The site on this target, an AraC-type arabinose-binding/dimerisation domain-containing protein from Enterobacterales, is chemically mixed. A nanobody has to deal with exposed strand backbone, greasy side chains, histidines and charged helical residues all at once, and any polar group it buries needs a partner to replace the water it loses. All structures and binding effects here, however believable, are computed rather than measured.

Target sequence (possibly one domain of the protein): MTTTLSFSFQHRPLVPFAHDYAHGDQEDWHQHDCAQLLHILSGVVRVATPVGYWVVPPGRGVWLPAGTPHALRMTGNVAARTLFIDPLARADLPAGCQIVQITPLLRELIVSSRRWRNAMPPPAATKEFMN

Starting nanobody: QVQLVESGGGLVQAGGSLRLSCAASGRTSGINEMGWFRQAPGKEREFVAVVDSIEGYTDYAHSVKGRFTISRDNAKNTVYLQMNSLKPEDTAVYYCAVLRPYGPKLEVHYWGQGTQVTVSS

Predicted structure:
């Protein structure tokens, strides 16, 4: 039996997520309806998509538009800090996969958004955990 | 690859307290989200609480908020559930779980064998 917990974007344009991977860990091919900014603090991640492959070192990120199939492969112990982004939050989100430079300001916003999860969860977010 | 061993279950009077523990062993690098689920007789397994290792983010099922507290010791790969103000409806087998990311969701990756909690009136 597999049980899953989901996050909701109601009243939140961004959902932060942090995960630390061991060397050799991987995520098999999957896709989702939210966009993703995958930021790497340490280690290296290889990201495969139907349109290309990216090697993402520390200090860089990759933008994955909503609906983009992707797979991850980890080299070294990887500290990943992701933002999942409601594609309806802005009309001008990038349409294609691309490497992004993580500026010091953007890095601090990613870290601060993780604290949002605990301090002020949106009311609708907890409804997803029970199913 | 990962084994989860629960302890601390038992029989307790309504209004009482129990503290559950769950130690992870095996390939524990990369364990981030750990939590508790429970299954009462004749019911489906349900979420109770979750905690992560990075920021200490916690979340709880509505039915246990304010009574249960999840915590963890990252150095020991051990998660705890402090259960206070117990009620007969809390009677269930409690399962420790390790969760993993699947996009914007967490799914259970490993289950413990469970520990029985029985709350008598």
């Amino acid at each position: 039996m597999t049980t899953t917990l989901s996050f909701s974007f109601q009243h939140r344009p961004l959902v932060p997520f942090a995960h630390d991977y061991a060397h050799g860990d991987q995520e098999d091919w999957h896709q989702h309806d939210c966009a993703q900014l995958l930021h790497i603090l340490s280690g290296v991640v290889r990201v495969a998509t139907p349109v290309g492959y990216w090697v993402v070192p520390p200090g860089r990120g990759v933008w994955l538009p909503a609906g983009t199939p992707h797979a991850l492969r980890m080299t070294g112990n990887v500290a990943a800090r992701t933002l999942f982004i409601d594609p309806l939050a802005r009309a001008d989100l990038p349409a294609g996969c691309q490497i992004v430079q993580i500026t010091p300001l953007l890095r601090e916003l990613i870290v601060s958004s993780r604290r949002w999860r605990n301090a002020m969860p949106p009311p609708a977010a907890t409804k997803e955990f029970m199913n | 690859q990962v084994q989860l061993v629960e302890s601390g279950g038992g029989l307790v009077q309504a209004g009482g307290s129990l503290r559950l523990s769950c130690a992870a062993s095996g390939r524990t690098s990369g364990i981030n989200e750990m939590g508790w689920f429970r299954q009462a007789p004749g019911k489906e397994r349900e979420f109770v609480a979750v905690v992560d290792s990075i920021e200490g983010y916690t979340d709880y099922a509505h039915s246990v908020k304010g009574r249960f507290t999840i915590s963890r010791d990252n150095a020991k790969n051990t998660v705890y559930l402090q259960m206070n103000s117990l009620k007969p409806e809390d009677t269930a087998v409690y399962y420790c779980a390790v969760l993993r990311p699947y996009g914007p969701k967490l799914e259970v990756h490993y289950w413990g064998q469970g520990t029985q909690v029985t709350v008598s009136s």

Numbering runs sequentially along each chain and follows no antibody scheme. Mutations are always in the nanobody, and each variant is compared with the current lead, initially the starting design.

## Variant 1

P104G + K105S is predicted to bind worse. In CDR3, Pro104 nestles against the target's His32, Cys34 and Phe84 and shares a backbone hydrogen bond with Phe7, while Lys105 lies against target Ser6. The variant cannot be placed reliably. Losing side-chain surface and the proline's stiffness could both contribute.

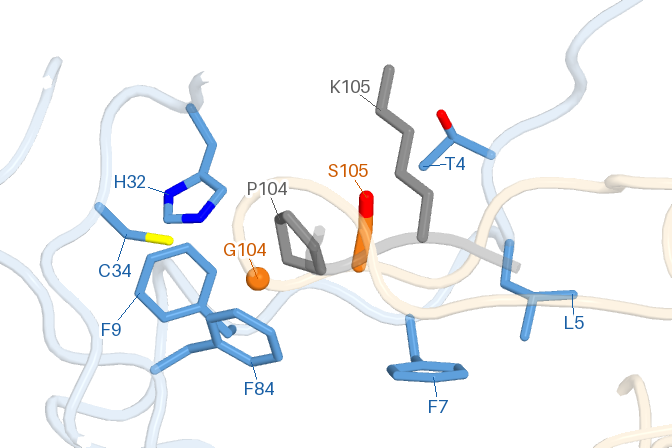
P104G + K105S near target Phe7, His32, Cys34 and Phe84, with old side chains in gray, new ones in orange and target residues in blue. Throughout, dashed lines are the polar contacts of just the one model drawn; the text follows the consensus of the predictions, so the two can differ.

## Variant 2

G30N + V108E also underperforms in silico, and its binding mode is uncertain. Gly30 in CDR1 only grazes target His19 and Asp20. Val108 in CDR3 pairs its backbone with target Thr3, and glutamate, being charged and less inclined to form a strand, may suit that spot poorly.

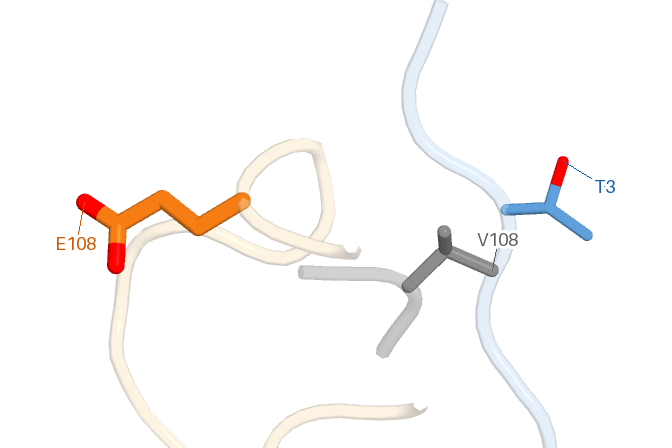
V108E beside target Thr3, with the variant overlaid on the earlier pose.

## Variant 3

D59N + Y102V is predicted to bind far better and becomes the current lead. Asp59 in CDR2 has no consistent partner, whereas Asn59 touches target Phe7, Arg117 and Pro123 and hydrogen-bonds to both the side chain and backbone of Arg117. An amide can donate a hydrogen bond as well as accept one, which may explain the fit. In CDR3, Val102 keeps the tyrosine's contact with target His30.

The nanobody also repositions. Its Glu33 and Asp52 gain salt bridges to Arg117 and Arg114 respectively, its Phe47 reaches Pro123, and its Trp111 loses a hydrogen bond to the Met1 backbone. Neither mutation can take sole credit.

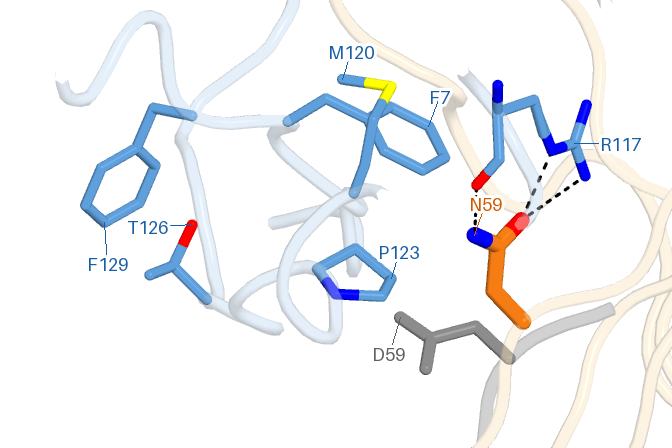
D59N among target Phe7, Arg117, Met120 and Pro123.

## Variant 4

L99S + L106V is expected to be a much weaker binder, with no dependable model of the complex. In the lead's CDR3, Leu99 covers target Leu5, while Leu106 pairs with the Leu5 backbone and contacts Phe7 and Phe17. Shortening both probably leaves this hydrophobic patch underfilled.

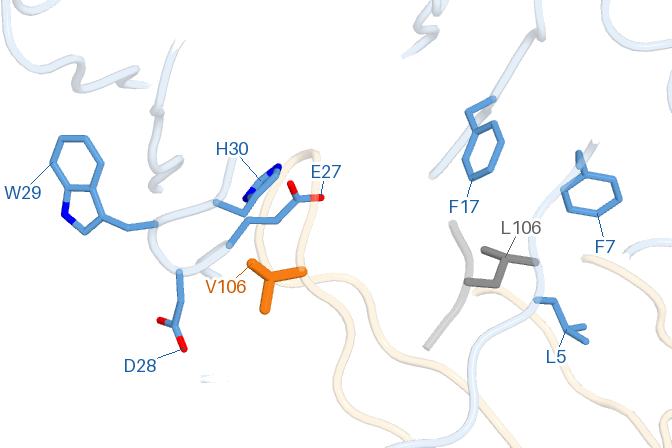
L106V near target Leu5, Phe7 and Phe17, superimposed on the earlier pose.

## Variant 5

Y57D + L106G is predicted to be severely damaging. Tyr57 in CDR2 lies along target Arg114, Arg115, Arg117 and Asn118. Aspartate complements their charge but lacks the ring's broad surface, and Gly106 has nothing to offer Phe7 and Phe17. With no trustworthy pose, either loss could be responsible.

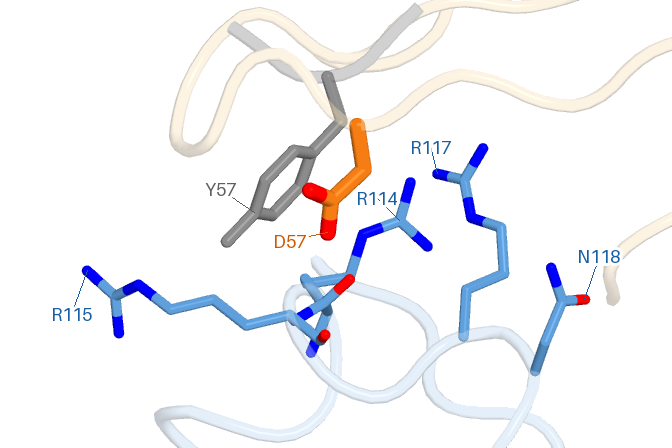
Y57D facing target Arg114, Arg115, Arg117 and Asn118.

## Variant 6

T58S + G103L underperforms badly in silico, leaving the binding mode unresolved. Thr58 in CDR2 bonds to target Asn118 through its backbone, which serine could also do. Gly103 in CDR3 skims target Phe17, Glu27, His30, His32 and Phe84, so a leucine may crowd them or distort the loop.

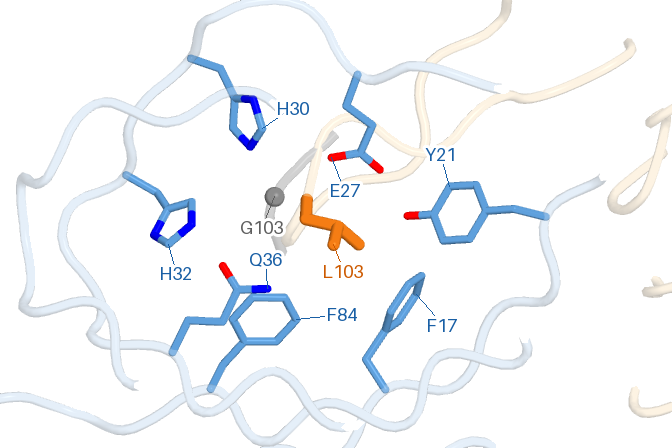
G103L surrounded by target Phe17, Glu27, His30, His32 and Phe84.

## Variant 7

S53L + T58S is predicted to be beneficial and takes over as the current lead. Ser58 keeps the backbone hydrogen bond to target Asn118, and CDR2 position 53 makes no lasting contact before or after. Elsewhere, the nanobody's Leu106 adds packing against Leu5 and its Ile54 leaves Arg81. These contacts do not clearly explain the gain, but the acceptance of Ser58 points to G103L as the likelier problem in variant 6.

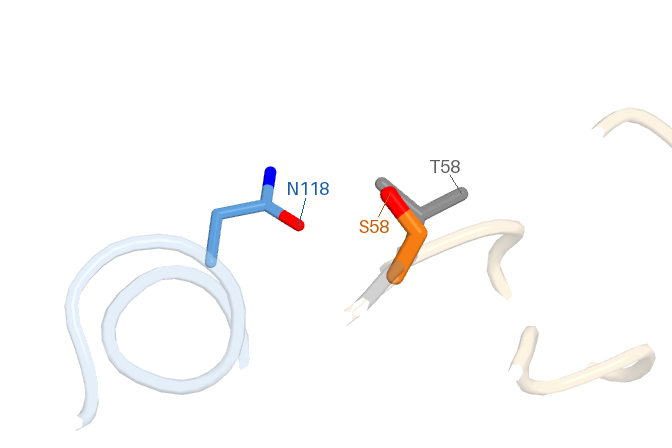
T58S next to target Asn118.

## Variant 8

L99A + P104I is predicted to bind far worse and cannot be positioned with confidence. Alanine probably falls short of target Leu5. Isoleucine keeps position 104 hydrophobic, but gives up the compact ring that fits against target His32, Cys34 and Phe84.

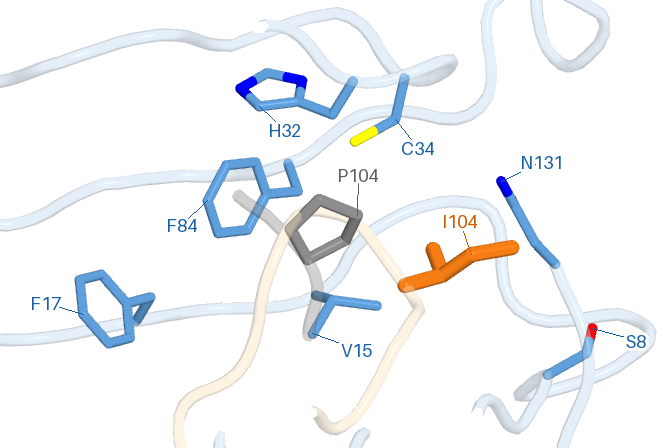
P104I near target Phe17, His32, Cys34 and Phe84.

## Variant 9

N32D + L106M is predicted to be strongly deleterious, and no credible pose emerges. Asn32 in CDR1 rests on target His19 and hydrogen-bonds to the Asp20 backbone. Aspartate would lose the amide donor and put like charges close together. Methionine at 106 is greasy but more flexible than leucine, and may fit less snugly.

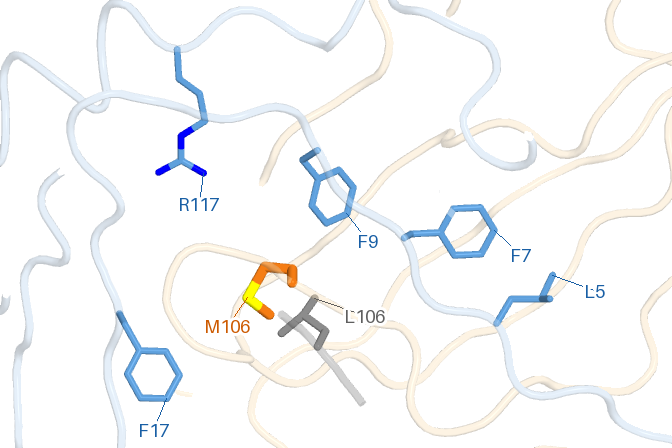
L106M beside target Leu5, Phe7 and Phe17.

## Variant 10

N32R + L99Y is expected to be a far weaker binder. Arginine might look like a partner for target Asp20, but the existing bond is to that residue's backbone, within a short side chain's reach. Tyrosine adds bulk against target Leu5. Crowding is plausible at either place, though the complex is too uncertain to tell.

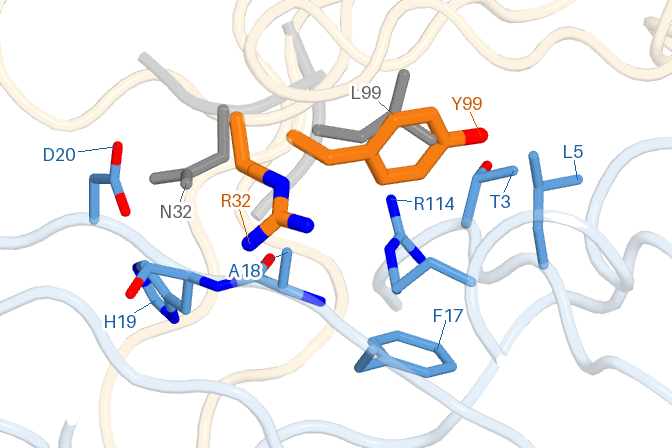
N32R + L99Y near target Leu5, His19 and Asp20, overlaid on the earlier pose.

## Variant 11

N59E + P104I underperforms by a wide margin in silico, and the nanobody settles differently. Glu59 touches target Phe7 and Phe9 but loses the hydrogen bonds to Arg117, despite its opposite charge. Ile104 trades target His32, Cys34 and Phe84 for Phe9 and Val15. The nanobody's Val50 and Leu99 let go of Leu5, and its Phe47 leaves Pro123. The new contacts apparently cannot make up for the old ones.

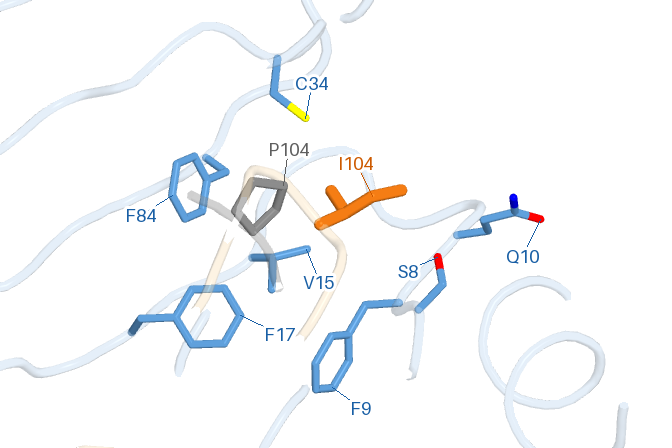
P104I with target Phe9, Val15, Cys34 and Phe84.

## Variant 12

I54V + V108L is predicted to bind much worse. In CDR2, Val54 keeps target Ala18 and Asp20 but loses His19. Leu108 pairs with the backbone of target Leu5 instead of Thr3, suggesting that the strands slip out of register. Framework Phe37 correspondingly moves from target Thr3 and Leu5 to Phe7, and framework Phe47 also loses Leu5.

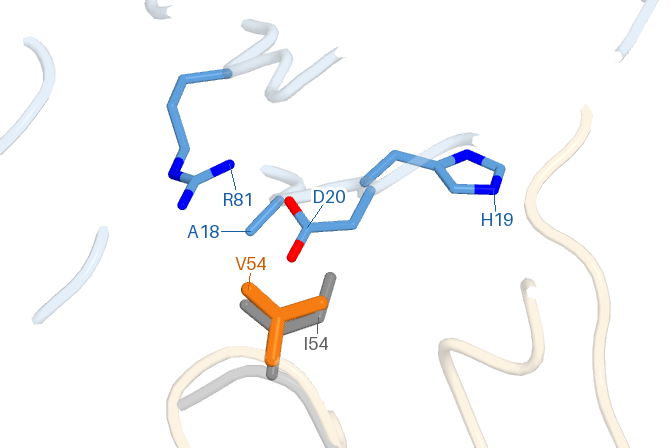
I54V against target Ala18, His19 and Asp20.

## Variant 13

I54V + L99I, conservative as it looks, is predicted to be highly damaging and gives no reliable pose. Valine shortens the side chain lying on target Ala18, His19 and Asp20, while isoleucine moves the branch point of the one covering Leu5. Shape may matter as much as hydrophobicity, though I54V, shared with variant 12, could account for both results.

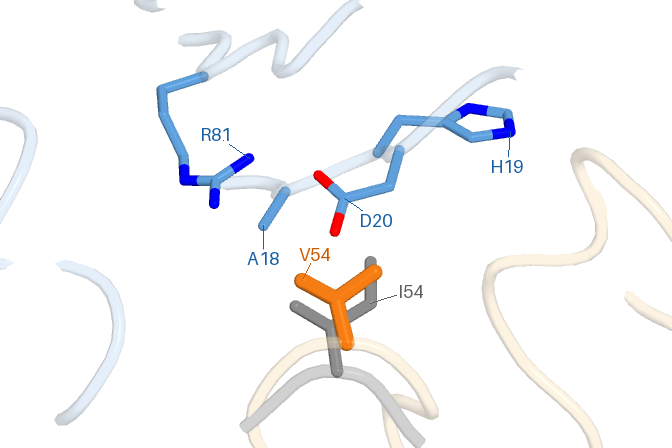
I54V near target Ala18, His19, Asp20 and Arg81.

## Variant 14

N59D + K105S is expected to be a much weaker binder. Asp59 only brushes target Arg117, giving up the amide's hydrogen bonds and its contacts with Phe7 and Pro123. Ser105 loses the lysine's hold on target Ser6 and its salt bridge to Glu128. The nanobody's Asp52 and Tyr57 also release Arg114. This supports a role for Asn59, although K105S confounds the comparison.

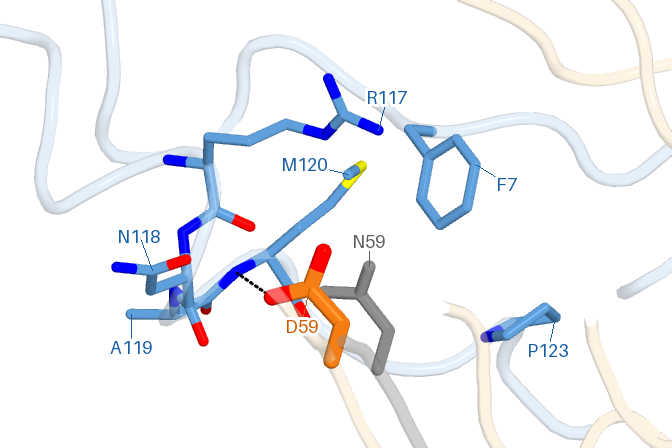
N59D beside target Phe7, Arg117 and Pro123.

## Variant 15

L99Y + P101D heavily underperforms in silico, with its placement left in doubt. Pro101 in CDR3 sits against target Phe17 and His19. Aspartate would put a charge beside an aromatic ring and loosen the loop, while Tyr99 may again be too large for the space over target Leu5.

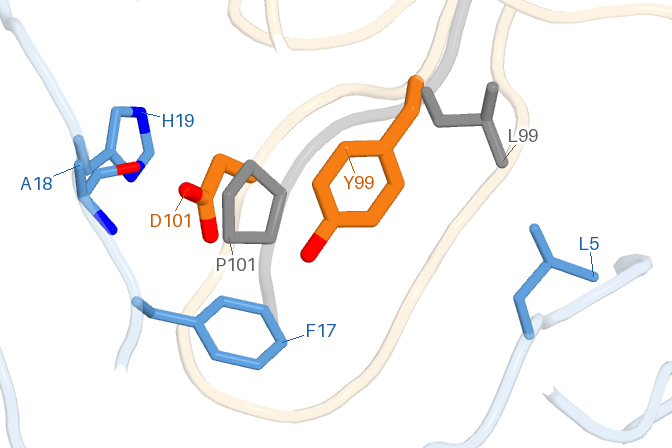
L99Y + P101D near target Leu5, Phe17 and His19, superimposed on the earlier pose.

## Variant 16

N59K + L99A is predicted to be strongly deleterious, and the model finds no convincing arrangement. Lysine replaces the amide bonded to target Arg117 with a longer side chain that could repel it. Alanine again removes most of the cover for target Leu5.

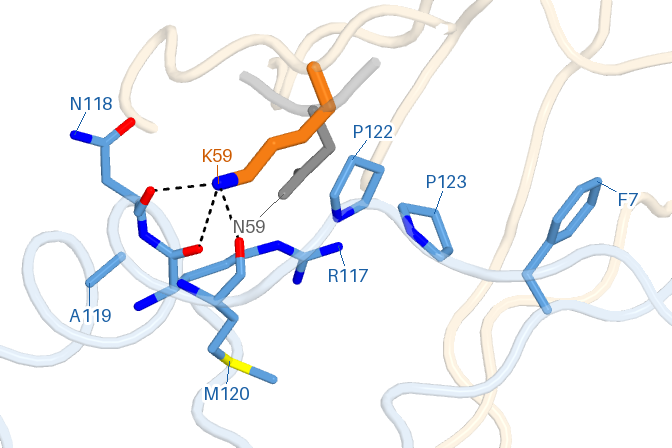
N59K near target Phe7, Arg117 and Pro123.

## Variant 17

N32L + L106F is predicted to bind far worse. Leucine resembles asparagine in size, but its side chain cannot hydrogen-bond to the target's Asp20 backbone. Phenylalanine may be too broad to fit among target Leu5, Phe7 and Phe17. No firm pose is available to check either idea.

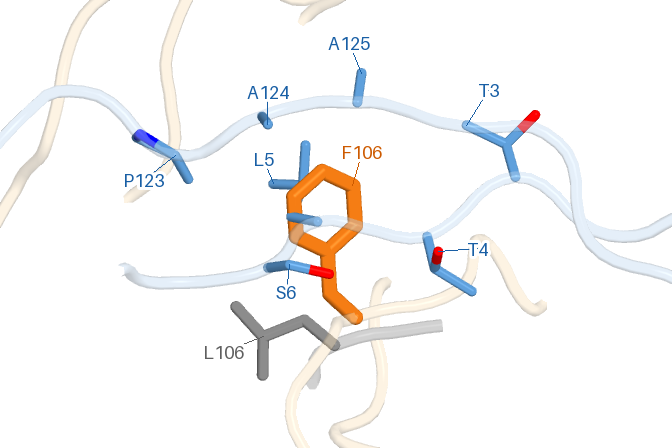
L106F beside target Thr4, Leu5 and Ser6, overlaid on the earlier pose.

## Variant 18

D52N + E107M is predicted to be advantageous and becomes the current lead. In CDR2, Asn52 exchanges a salt bridge with target Arg114 for a hydrogen bond to the Ala18 backbone. In CDR3, Met107 keeps target Thr2 and swaps Thr4 for Met130, a natural hydrophobic partner.

The nanobody's Tyr57 also bonds to the Ala18 backbone while leaving Arg115 and Asn118. Its Glu55 gains Ala18 and a salt bridge to Arg81, and its Glu33 loses the bridge to Arg117. Burying less charge may help, but the two mutations' contributions cannot be separated.

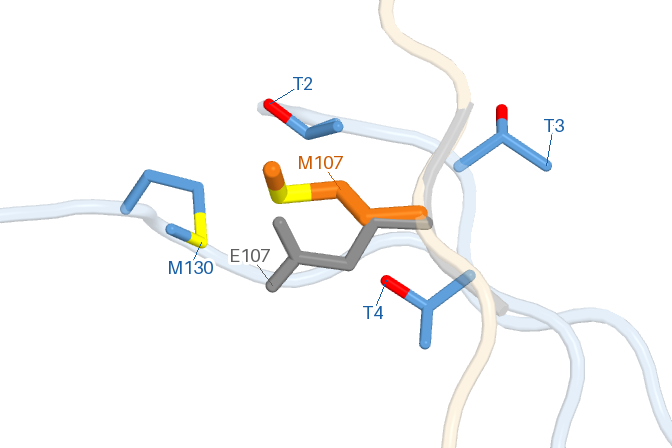
E107M among target Thr2, Thr3, Thr4 and Met130.

## What the target wants

The best design overall is variant 18, which carries D52N + S53L + T58S + D59N + Y102V + E107M and is predicted to bind far better than the start, with a confidently modelled interface.

Final nanobody: QVQLVESGGGLVQAGGSLRLSCAASGRTSGINEMGWFRQAPGKEREFVAVVNLIEGYSNYAHSVKGRFTISRDNAKNTVYLQMNSLKPEDTAVYYCAVLRPVGPKLMVHYWGQGTQVTVSS

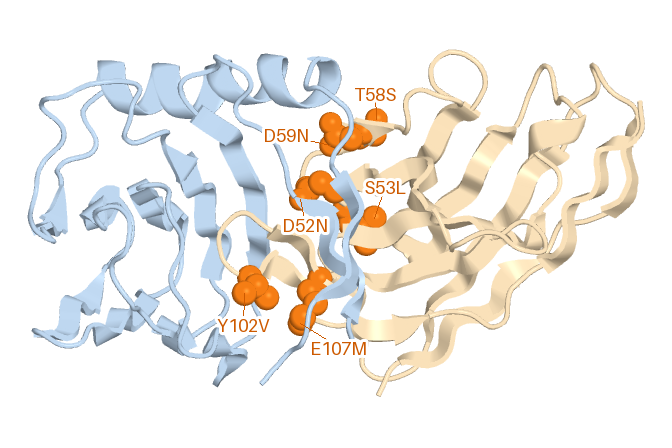
The final complex, with the target in pale blue, the nanobody in pale orange and side chains that differ from the start as orange spheres.

The predictions favor a CDR3 that pairs with the target's N-terminal strand, Leu106 with Leu5 and Val108 with Thr3. Around target Leu5, Phe7 and Phe17, they favor leucine at nanobody positions 99 and 106, supported by Phe37, Phe47 and Val50. Every variant replacing either leucine, whether with something smaller, larger or similar, is predicted to bind far worse. The loop also appears to need its shape, with Pro101, a small Gly103 and Pro104 against target His32, Cys34 and Phe84.

At the polar contacts, the models favor short neutral amides that can bond to target backbone: Asn32 to Asp20, Asn52 to Ala18 and Asn59 to Arg117. Ile54 and Tyr57 supply packing nearby, and Met107 meets target Met130. Charge persists where it has a partner, with nanobody Glu55 bridging Arg81 and Arg114, and Lys105 bridging Glu128.

The predictions argue against a charge of either sign at 32 or 59, added bulk at 103, trimming Ile54 or Lys105, and disturbing the strand pairing at 108. Because mutations always come in pairs, each of these preferences remains an inference, best supported where different variants agree.